Editing an antibody Fv against a winged helix-turn-helix regulator

The target is a winged helix-turn-helix transcriptional regulator from a Nanoarchaeota archaeon, possibly one domain of it: MESEELIGYIYSSSLRRDVIKFLEKNTRARPIEIAKSIGKYQSHISNVLIAFEKEGLVKCITPQKRTWRVYTLTEVGKNVSKRL

The starting binder is an antibody Fv: VH: DVQLQESGPGLVKPSQSLSLTCTVTGYSITSGRAQNWIRQFPGNELEWMGYISSSGSTSYNPSLKSRISITRDTSKNQFFLQLNPVTTEDTATYYCARSLGFRSGLGYWGQGTLVTVSA VL: DIKMTQSPSLMSASPGEKVTMTCSASSSIDYIYWYQQKPRSSPKPWIYLTSRLMSGVPARFSGSGSGTSYSLTISSMEAEDAATYYCQQVQTLPFTFGAGTKLEIK

This is the structural model for those sequences.
């Protein structure tokens, strides 16, 4: 279903894998929640989420909120996470 | 500057093969985005035909799957469409286009080339 | 296949009028993409990720929606906005476009 390049993109970075797996387990999350769980700076997590959004892997379900952004996996993101 | 340019014969006879080239400048076709073929029929309907990924994997619209082939020449930074056999219903303007991301919309389009299928 | 249905197929607006056109999907999708096409030109990417404007797109344009229902809005019509607008989904293969909304200036 999903292209091997998309899976390789995620596999090439432990941070990208960890973010995808966190969202798979937790359904939805704010960047700060992910950062605390993984032990990384919030800005690093936010940059990963912005990139994932452009690729169609995640969606911000609170786009109007600047300091309360909540992310979830899209259907593409869910399908990719099953293959990790 | 990213540019995609379609080329090939503008007239093809029914039952023969349609072959088009997309020549790409301003990025490498191996660098992370999919190269797509889209066509627009005389009634203006758009149809996604298929793509070839930056690694060479292909995906085709099931409506075309026995007739379509998308290939590439990475040394010339070109990718190709072959549709065989064609009928008059394949008359359309053919576009090549680059995806914005892996599952994202189309960010760059060529100018298009009209292909007429007629006896 | 996810069918994309655009409405209306044809509309007119005077300068300064607010314009809204819709795109509906036969099943739920996460994002929609919009293209503007003028005669004798290729489609131009216009709105991506449902609501984000491509570089160079005037701020009077906006996109919104979720699930099966999406829209493109022009807050104040200008003559240069006369074009055909197409929506697209890229979530499920085959990728599919709507049939377009042709917008004319009065």
């Amino acid at each position: 279903m999903e292209s091997e390049e998309l899976i390789g993109y995620i596999y090439s970075s432990s941070l990208r894998r960890d973010v995808i797996k966190f969202l798979e387990k937790n359904t939805r999350a704010r960047p700060i929640e992910i950062a605390k769980s993984i032990g990384k700076y919030q800005s690093h997590i936010s940059n990963v989420l912005i990139a994932f959004e452009k690729e169609g892997l995640v969606k911000c379900i609170t786009p109007q909120k600047r300091t309360w952004r909540v992310y979830t996996l899209t259907e593409v993101g869910k399908n990719v996470s099953k293959r990790l | 500057d990213v540019q995609l340019q379609e080329s090939g014969p503008g007239l093809v006879k029914p039952s023969q093969s349609l072959s088009l080239t997309c020549t790409v400048t301003g990025y490498s076709i191996t660098s992370g985005r999919a190269q797509n073929w889209i066509r627009q029929f005389p009634g203006n309907e758009l149809e996604w035909m298929g793509y070839i990924s930056s690694s060479g994997s292909t995906s085709y619209n099931p409506s075309l799957k026995s007739r379509i082939s998308i290939t590439r020449d990475t040394s010339k930074n070109q990718f190709f469409l072959q549709l065989n056999p064609v009928t008059t219903e394949d008359t359309a303007t053919y576009y090549c286009a680059r995806s914005l991301g892996f599952r994202s919309g189309l960010g760059y389009w060529g100018q298009g080339t009209l292909v007429t299928v007629s006896a | 296949d996810i069918k994309m249905t655009q409405s209306p197929s044809l509309m007119s607006a005077s300068p300064g009028e607010k314009v809204t056109m819709t795109c509906s999907a036969s099943s739920s999708i996460d994002y929609i993409y919009w293209y503007q096409q003028k005669p004798r030109s290729s489609p131009k990417p216009w709105i991506y990720l449902t609501s984000r404007l491509m570089s160079g797109v005037p701020a009077r344009f906006s996109g919104s929606g979720s699930g099966t229902s999406y829209s493109l809005t022009i807050s104040s019509m200008e003559a240069e906005d006369a074009a055909t607008y197409y929506c697209q989904q890229v979530q499920t293969l085959p990728f599919t476009f709507g049939a377009g909304t042709k917008l004319e200036i009065k």

The site combines the target's N-terminal region (Met1, Glu5, Leu6, Tyr9), a highly charged stretch from Glu53 to Lys59, and Thr74 to Val76. Binder residues are marked HC for the heavy chain or LC for the light chain, and numbering is sequential along each chain. Initially, HC loops cover the N-terminal region and target Glu55, while LC loops meet target Glu53, Lys59 and Glu75.

All structures and binding effects here come from computation, not measurement. Each trial is compared with the baseline, the best design so far.

1. What follows from HC Ser53Asp with LC Tyr31Phe, where the serine hydrogen-bonds to target Glu5 and the tyrosine bonds to the target Val58 backbone and rests against Lys59? The pair is predicted to be beneficial and becomes the baseline. LC Phe31 packs against target Lys59 and Thr74, while HC Asp53 lies against the like-charged Glu5, which HC Ser55 no longer contacts. Better ring packing may outweigh the repulsion, but neither edit is tested alone.

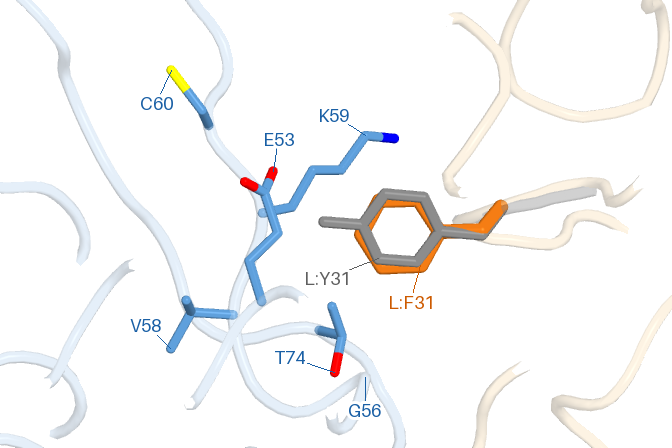
LC Tyr31Phe near target Val58, Lys59 and Thr74, with the old side chain gray, the new one orange and target residues blue. These views use one predicted model apiece and draw its polar contacts as dashes; some don't hold up in repeat predictions, and the text doesn't count them.

2. HC Ser99 has no steady target contact, whereas LC Asp30 touches target Thr74 and hydrogen-bonds to Lys59 and the Glu75 backbone. How do HC Ser99Ala and LC Asp30His fare? They are predicted to be strongly deleterious, and the binder cannot be placed reliably. A bulkier, largely neutral histidine may suit the lysine's surroundings less than aspartate, though the alanine could also matter.

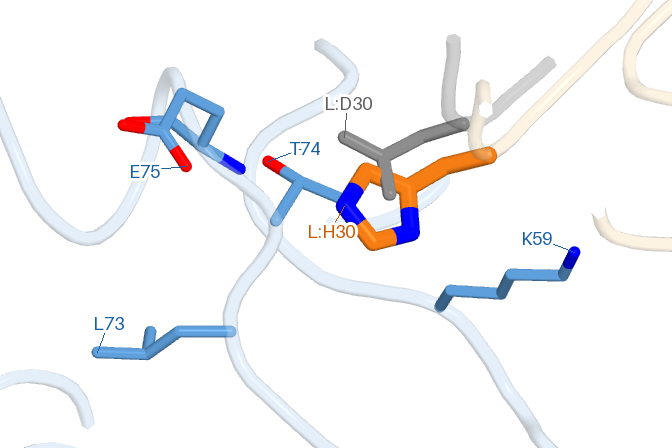
LC Asp30His beside target Lys59, Thr74 and Glu75.

3. HC Phe102, in CDR-H3, nestles among target Glu5, Leu6, Tyr9 and Glu55, and LC Arg52 forms a salt bridge with target Glu53. What do HC Phe102Ser and LC Arg52His do? The predicted effect is strongly deleterious, with no dependable binding arrangement. Serine probably leaves the ring's space unfilled, and histidine is a poor substitute in a salt bridge.

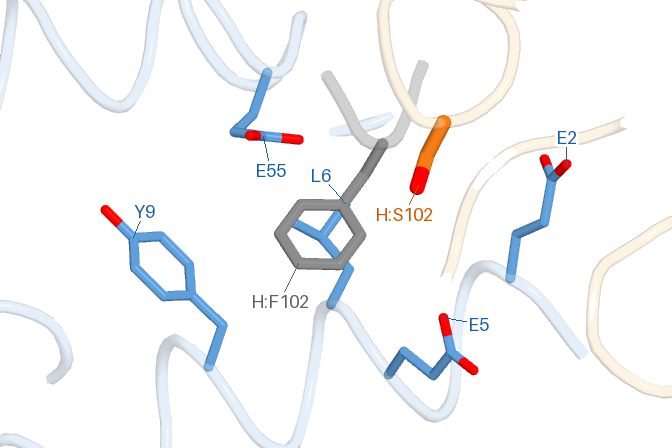
HC Phe102Ser among target Glu5, Leu6, Tyr9 and Glu55.

4. What about HC Gln35Trp, at a position without steady target contact, plus HC Asp53Tyr, which replaces the acid lying against target Glu5? This combination is predicted to be deleterious. HC Tyr53 still touches Glu5, but HC Arg33 loses its salt bridge to target Glu55, and HC Arg103 loses contacts with Glu55 and Val76. The added bulk may displace neighboring loops.

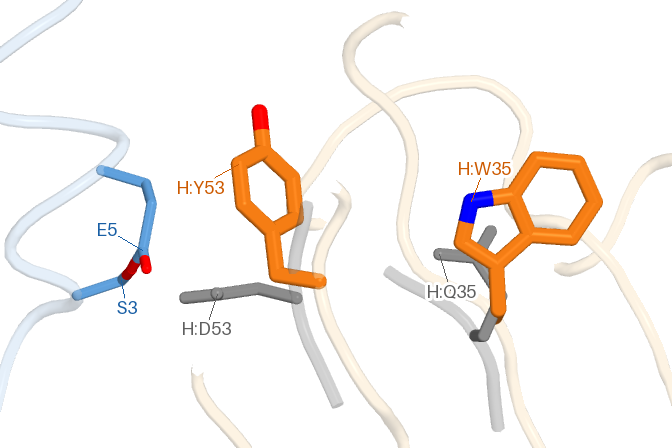
HC Asp53Tyr and HC Gln35Trp with target Ser3 and Glu5.

5. HC Tyr51, in CDR-H2, has no lasting contact with the target. What happens when HC Tyr51Ile accompanies HC Phe102Ser, which removes the ring beside target Leu6 and Tyr9? The result is predicted to be strongly deleterious, and the complex becomes uncertain. The edit shared with trial 3 casts suspicion on the missing ring without isolating it.

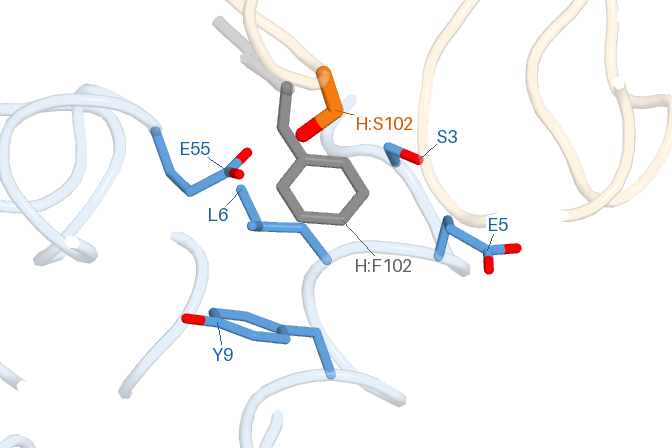
HC Phe102Ser near target Ser3, Leu6 and Tyr9.

6. How does the design respond to HC Ser54Met and HC Phe102Asn, replacing a hydrogen-bond partner of target Glu5 and that same ring? These edits are predicted to be strongly deleterious, leaving no trustworthy model of the interface. Methionine lacks the hydroxyl, and a small polar amide probably cannot cover target Leu6 and Tyr9 as phenylalanine does.

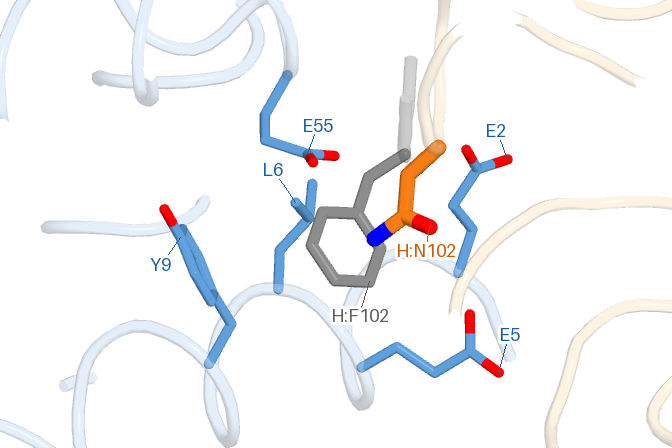
HC Phe102Asn with target Glu5, Leu6, Tyr9 and Glu55.

7. HC Ser54 bonds to target Glu5, LC Asp30 to Lys59 and Glu75, and LC Leu49 leans on Glu53. What comes of HC Ser54Thr, LC Asp30Val and LC Leu49Val? Together they are predicted to be strongly deleterious. No reliable contacts can be read, but losing the aspartate's polar side chain is a plausible cause, as in trial 2.

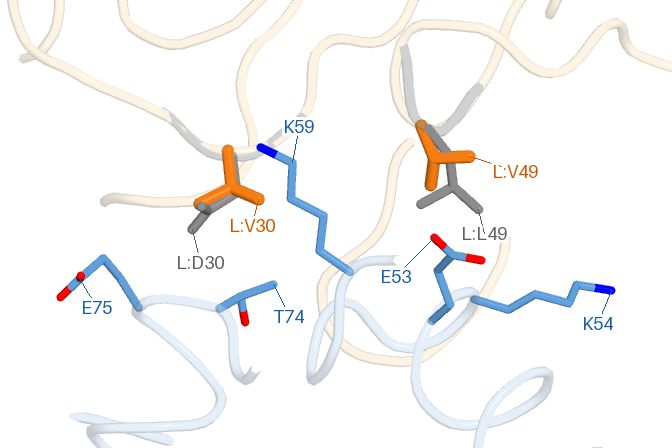
LC Asp30Val and LC Leu49Val, overlaid on the earlier design's pose, near target Glu53, Lys59 and Glu75.

8. What if HC Ser54Glu replaces the serine bonded to target Glu5 while HC Phe102Tyr adds a hydroxyl to the ring against Leu6 and Tyr9? The prediction is strongly deleterious, with the binder's position unresolved. The new glutamate may repel target Glu5, and the hydroxyl may be hard to bury; either could suffice.

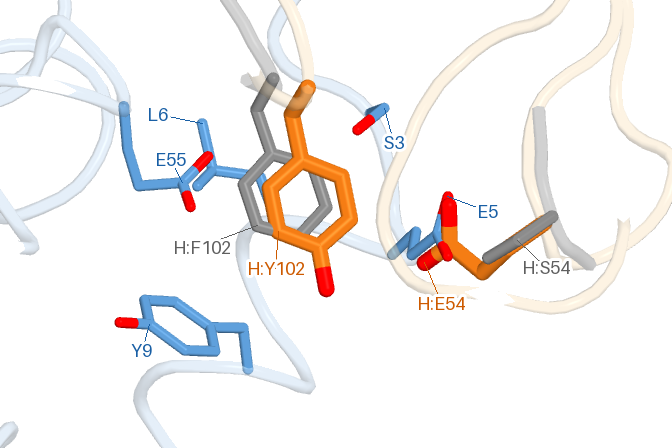
HC Phe102Tyr and HC Ser54Glu, placed on the earlier design's pose, with target Glu5, Leu6 and Tyr9.

9. HC Gly101 grazes target Lys54 and Glu55, HC Ser104 bonds to the Lys54 backbone, and LC Phe31 lies against Lys59 and Thr74. How do HC Gly101Arg, HC Ser104Asp and LC Phe31Ile turn out? They are predicted to be strongly deleterious, and no convincing complex emerges. Arginine may crowd CDR-H3, aspartate cannot donate serine's hydrogen bond, and isoleucine lacks the flat ring, so blame is hard to assign.

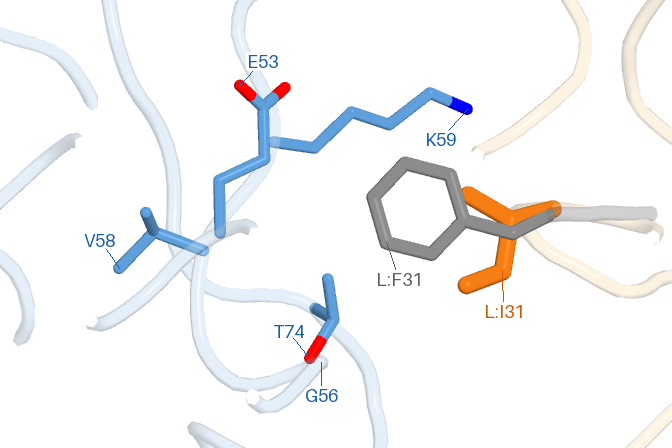
LC Phe31Ile, superimposed on the earlier design's pose, beside target Lys59 and Thr74.

10. HC Asp53Ser and LC Phe31Tyr restore the starting residues facing target Glu5 and Lys59. What is their effect alongside LC Ile32Val, at a position with no steady target contact? The set is predicted to be strongly deleterious. Hydrogen bonds to target Glu5 and the Val58 backbone return, so the contacts do not readily explain this. The smaller valine might support CDR-L1 less well.

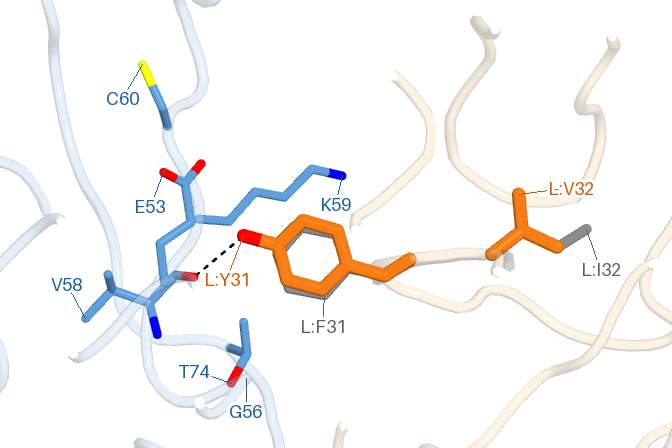
LC Phe31Tyr and LC Ile32Val near target Val58, Lys59 and Thr74.

11. Neither HC Gly105 in CDR-H3 nor LC Ser51 in CDR-L2 steadily contacts the target. What do HC Gly105Ile and LC Ser51Asn bring? The change is predicted to be beneficial, and both edits join the baseline. Neither new residue makes a steady contact either, leaving the gain unexplained, although an effect on loop shape is possible.

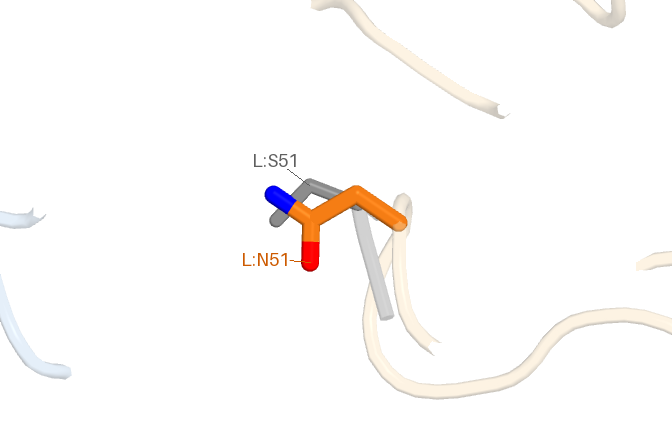
LC Ser51Asn, with no target residue near enough to draw.

12. HC Asp53 now bonds to target Ser3 while adjoining Glu5, and LC Leu49 still rests on Glu53. Where do HC Asp53Ser and LC Leu49Gly lead? They are predicted to be strongly deleterious. The serine bonds to target Glu5, but the glycine hardly reaches Glu53 and the binder shifts. HC Phe102 slips off target Glu5 and Leu6, and HC Arg33 loses its salt bridge. New packing by HC Leu100 on target Tyr9 and Glu55 apparently fails to compensate.

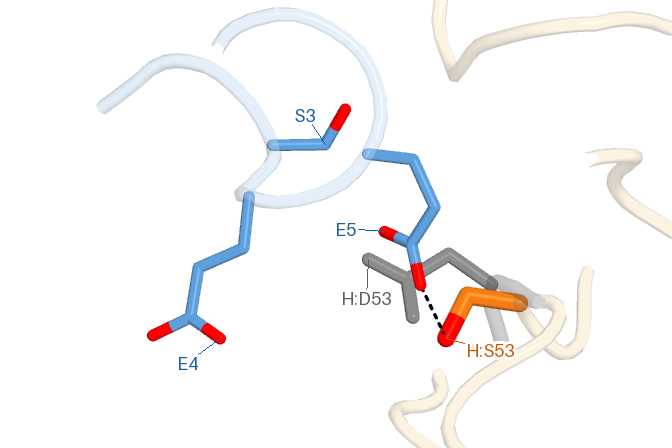
HC Asp53Ser beside target Ser3, Glu4 and Glu5.

13. What if the same edits facing target Glu5 and Glu53, HC Asp53Ser and LC Leu49Gly, come with HC Ser99His, where serine makes no steady contact? This trio is predicted to be beneficial and is carried forward. The binder shifts, HC His99 packs against target Met1, and HC Ser53 and the HC Ser55 backbone bond to Glu5, although the HC Arg33 salt bridge is again lost. Only the histidine separates this design from trial 12, so it earns the credit in this setting, perhaps by reaching a methionine that serine cannot.

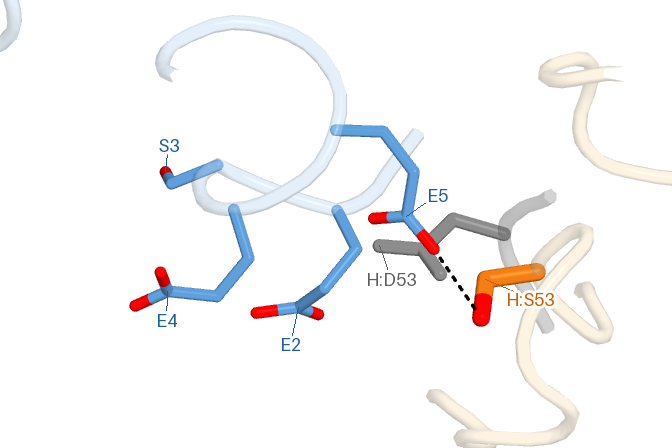
HC Asp53Ser with target Glu2, Ser3, Glu4 and Glu5.

14. HC Gly101 brushes target Met1 and Glu55, HC Arg103 engages both, and LC Tyr33 bonds to the target Lys54 backbone. How do HC Gly101Ile, HC Arg103Tyr and LC Tyr33Trp perform? Their predicted effect is strongly deleterious, with no credible placement of the binder. Tryptophan removes the bonding hydroxyl, and, as in trial 9, a large residue may not fit where glycine sits.

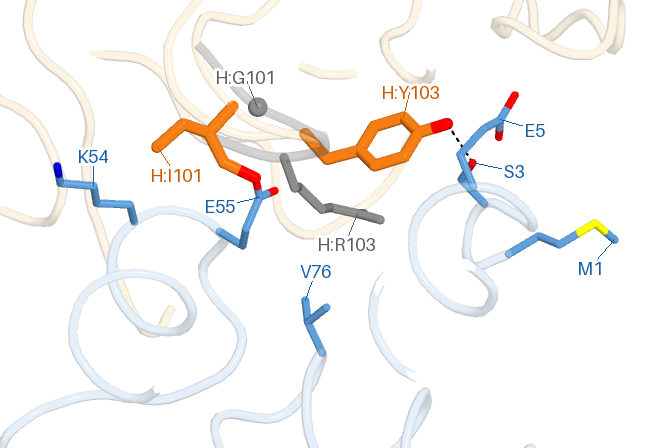
HC Arg103Tyr and HC Gly101Ile near target Met1, Glu55 and Val76.

15. What results from HC Ser53Lys and HC Ile105Thr, given that the serine bonds to target Glu5 and the isoleucine only skims Lys54? The pair is predicted to be strongly deleterious. The new lysine touches target Glu5 without forming a salt bridge, the threonine has no steady contact, and LC Asn51 loses its hold on target Gln64. An opposite charge nearby may not replace a well-placed hydrogen bond, though losing isoleucine could also contribute.

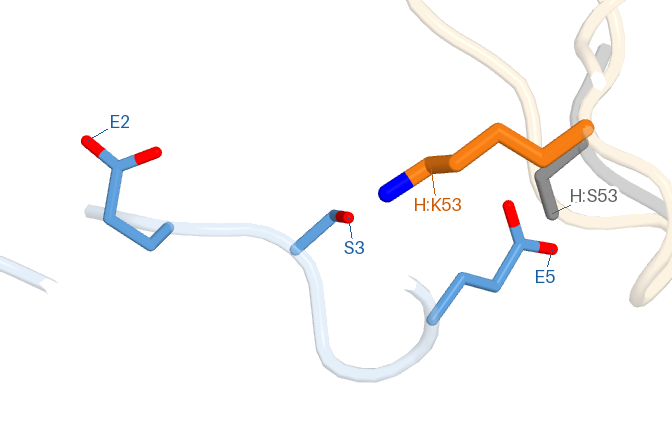
HC Ser53Lys beside target Glu2, Ser3 and Glu5.

16. HC Arg103 contacts target Met1 and Glu55, HC Ile105 grazes Lys54, and LC Tyr33 bonds to that lysine's backbone. What do HC Arg103Leu, HC Ile105Leu and LC Tyr33Gly yield? The outcome is predicted to be strongly deleterious. HC Leu103 bonds to target Glu55 through the backbone and packs against Val76 instead of Met1, the other two lack steady contacts, and HC Ser54 releases Glu5. Removing the tyrosine may leave a cavity as well as costing a hydrogen bond.

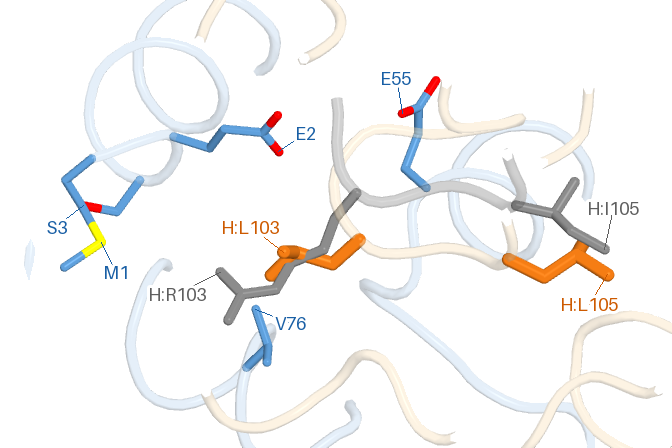
HC Arg103Leu and HC Ile105Leu with target Met1, Glu55 and Val76.

17. How do HC Ile105Leu and LC Gln91Leu fare, when the isoleucine only just meets target Lys54, and the glutamine only just meets Glu75 and Val76? They are predicted to be strongly deleterious, and the binding geometry becomes unreliable. Such faint contacts do not explain so large a loss; these residues may instead help shape their loops.

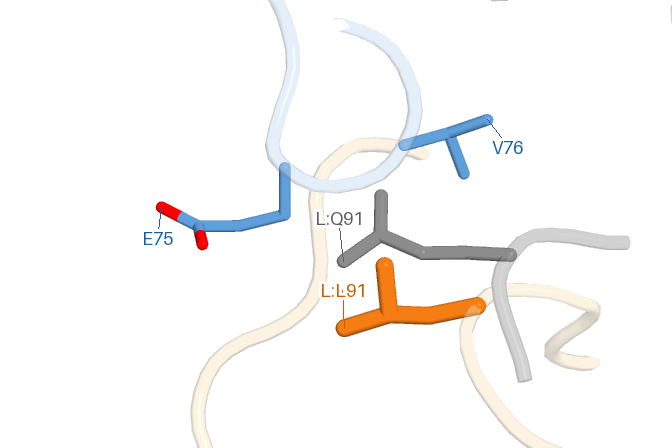
LC Gln91Leu near target Glu75 and Val76.

18. LC Arg52 packs and forms a salt bridge with target Glu53, close to the like-charged Arg69, while LC Gln91 skims Glu75 and Val76. What follows LC Arg52Lys and LC Gln91Glu? A strongly deleterious effect is predicted. The lysine scarcely reaches target Glu53, and the glutamate's contacts stay faint. The lost salt bridge is a likely contributor, and an acid near target Glu75 may add to the cost.

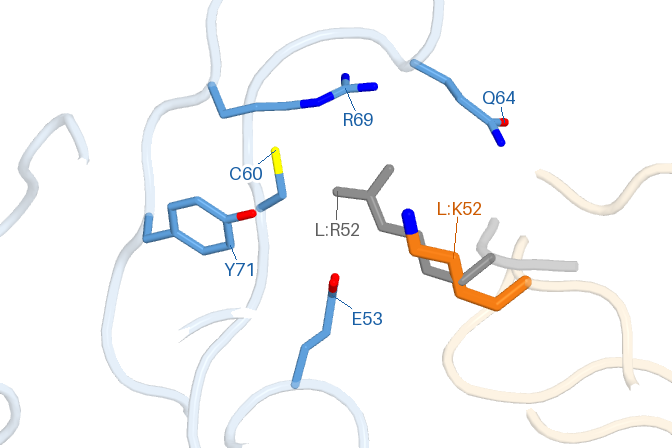
LC Arg52Lys with target Glu53, Gln64 and Arg69.

The best design is that of trial 13, predicted to be far better than the start. It carries HC Ser99His, HC Gly105Ile, LC Tyr31Phe, LC Leu49Gly and LC Ser51Asn, with HC Ser53 restored: VH: DVQLQESGPGLVKPSQSLSLTCTVTGYSITSGRAQNWIRQFPGNELEWMGYISSSGSTSYNPSLKSRISITRDTSKNQFFLQLNPVTTEDTATYYCARHLGFRSILGYWGQGTLVTVSA VL: DIKMTQSPSLMSASPGEKVTMTCSASSSIDFIYWYQQKPRSSPKPWIYGTNRLMSGVPARFSGSGSGTSYSLTISSMEAEDAATYYCQQVQTLPFTFGAGTKLEIK

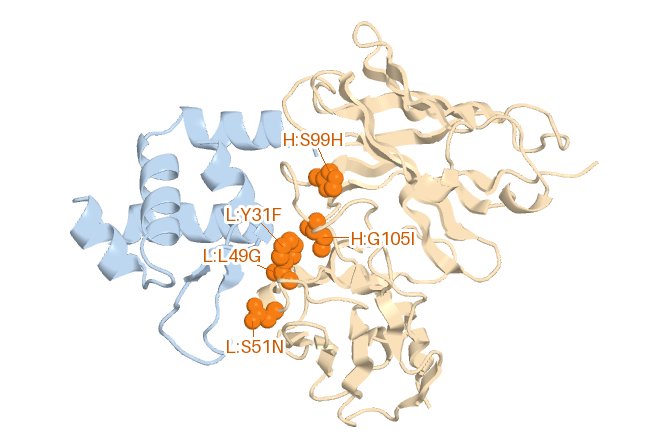
The final complex, with the target pale blue, the binder pale orange and side chains that differ from the start as orange spheres.

The predictions favor a phenylalanine at HC 102, set among target Met1, Glu5, Leu6, Tyr9 and Glu55, with HC Tyr51, HC His99 and HC Arg103 also packing around Met1. Small hydrogen-bonding serines at HC 53 to 55 suit target Glu5 in the final arrangement, although aspartate at HC 53 serves in earlier baselines. On the light chain, the favored design has an acid at LC 30 for target Lys59, a nonpolar ring at LC 31 for Gly56 and Thr74, tyrosine at LC 33 for the Lys54 backbone, asparagine at LC 51 beside Gln64, and arginine at LC 52 for Glu53.

The predictions disfavor designs that replace HC Phe102, LC Asp30, LC Tyr33, LC Arg52 or LC Gln91, or that alter HC Ser54, HC Gly101 or HC Ile105, though all such evidence comes from combined edits. Even conservative substitutions appear in large predicted losses, and one added contact is no guarantee: the salt bridge from HC Arg33 to target Glu55 is absent from the best design yet returns in several that fare much worse.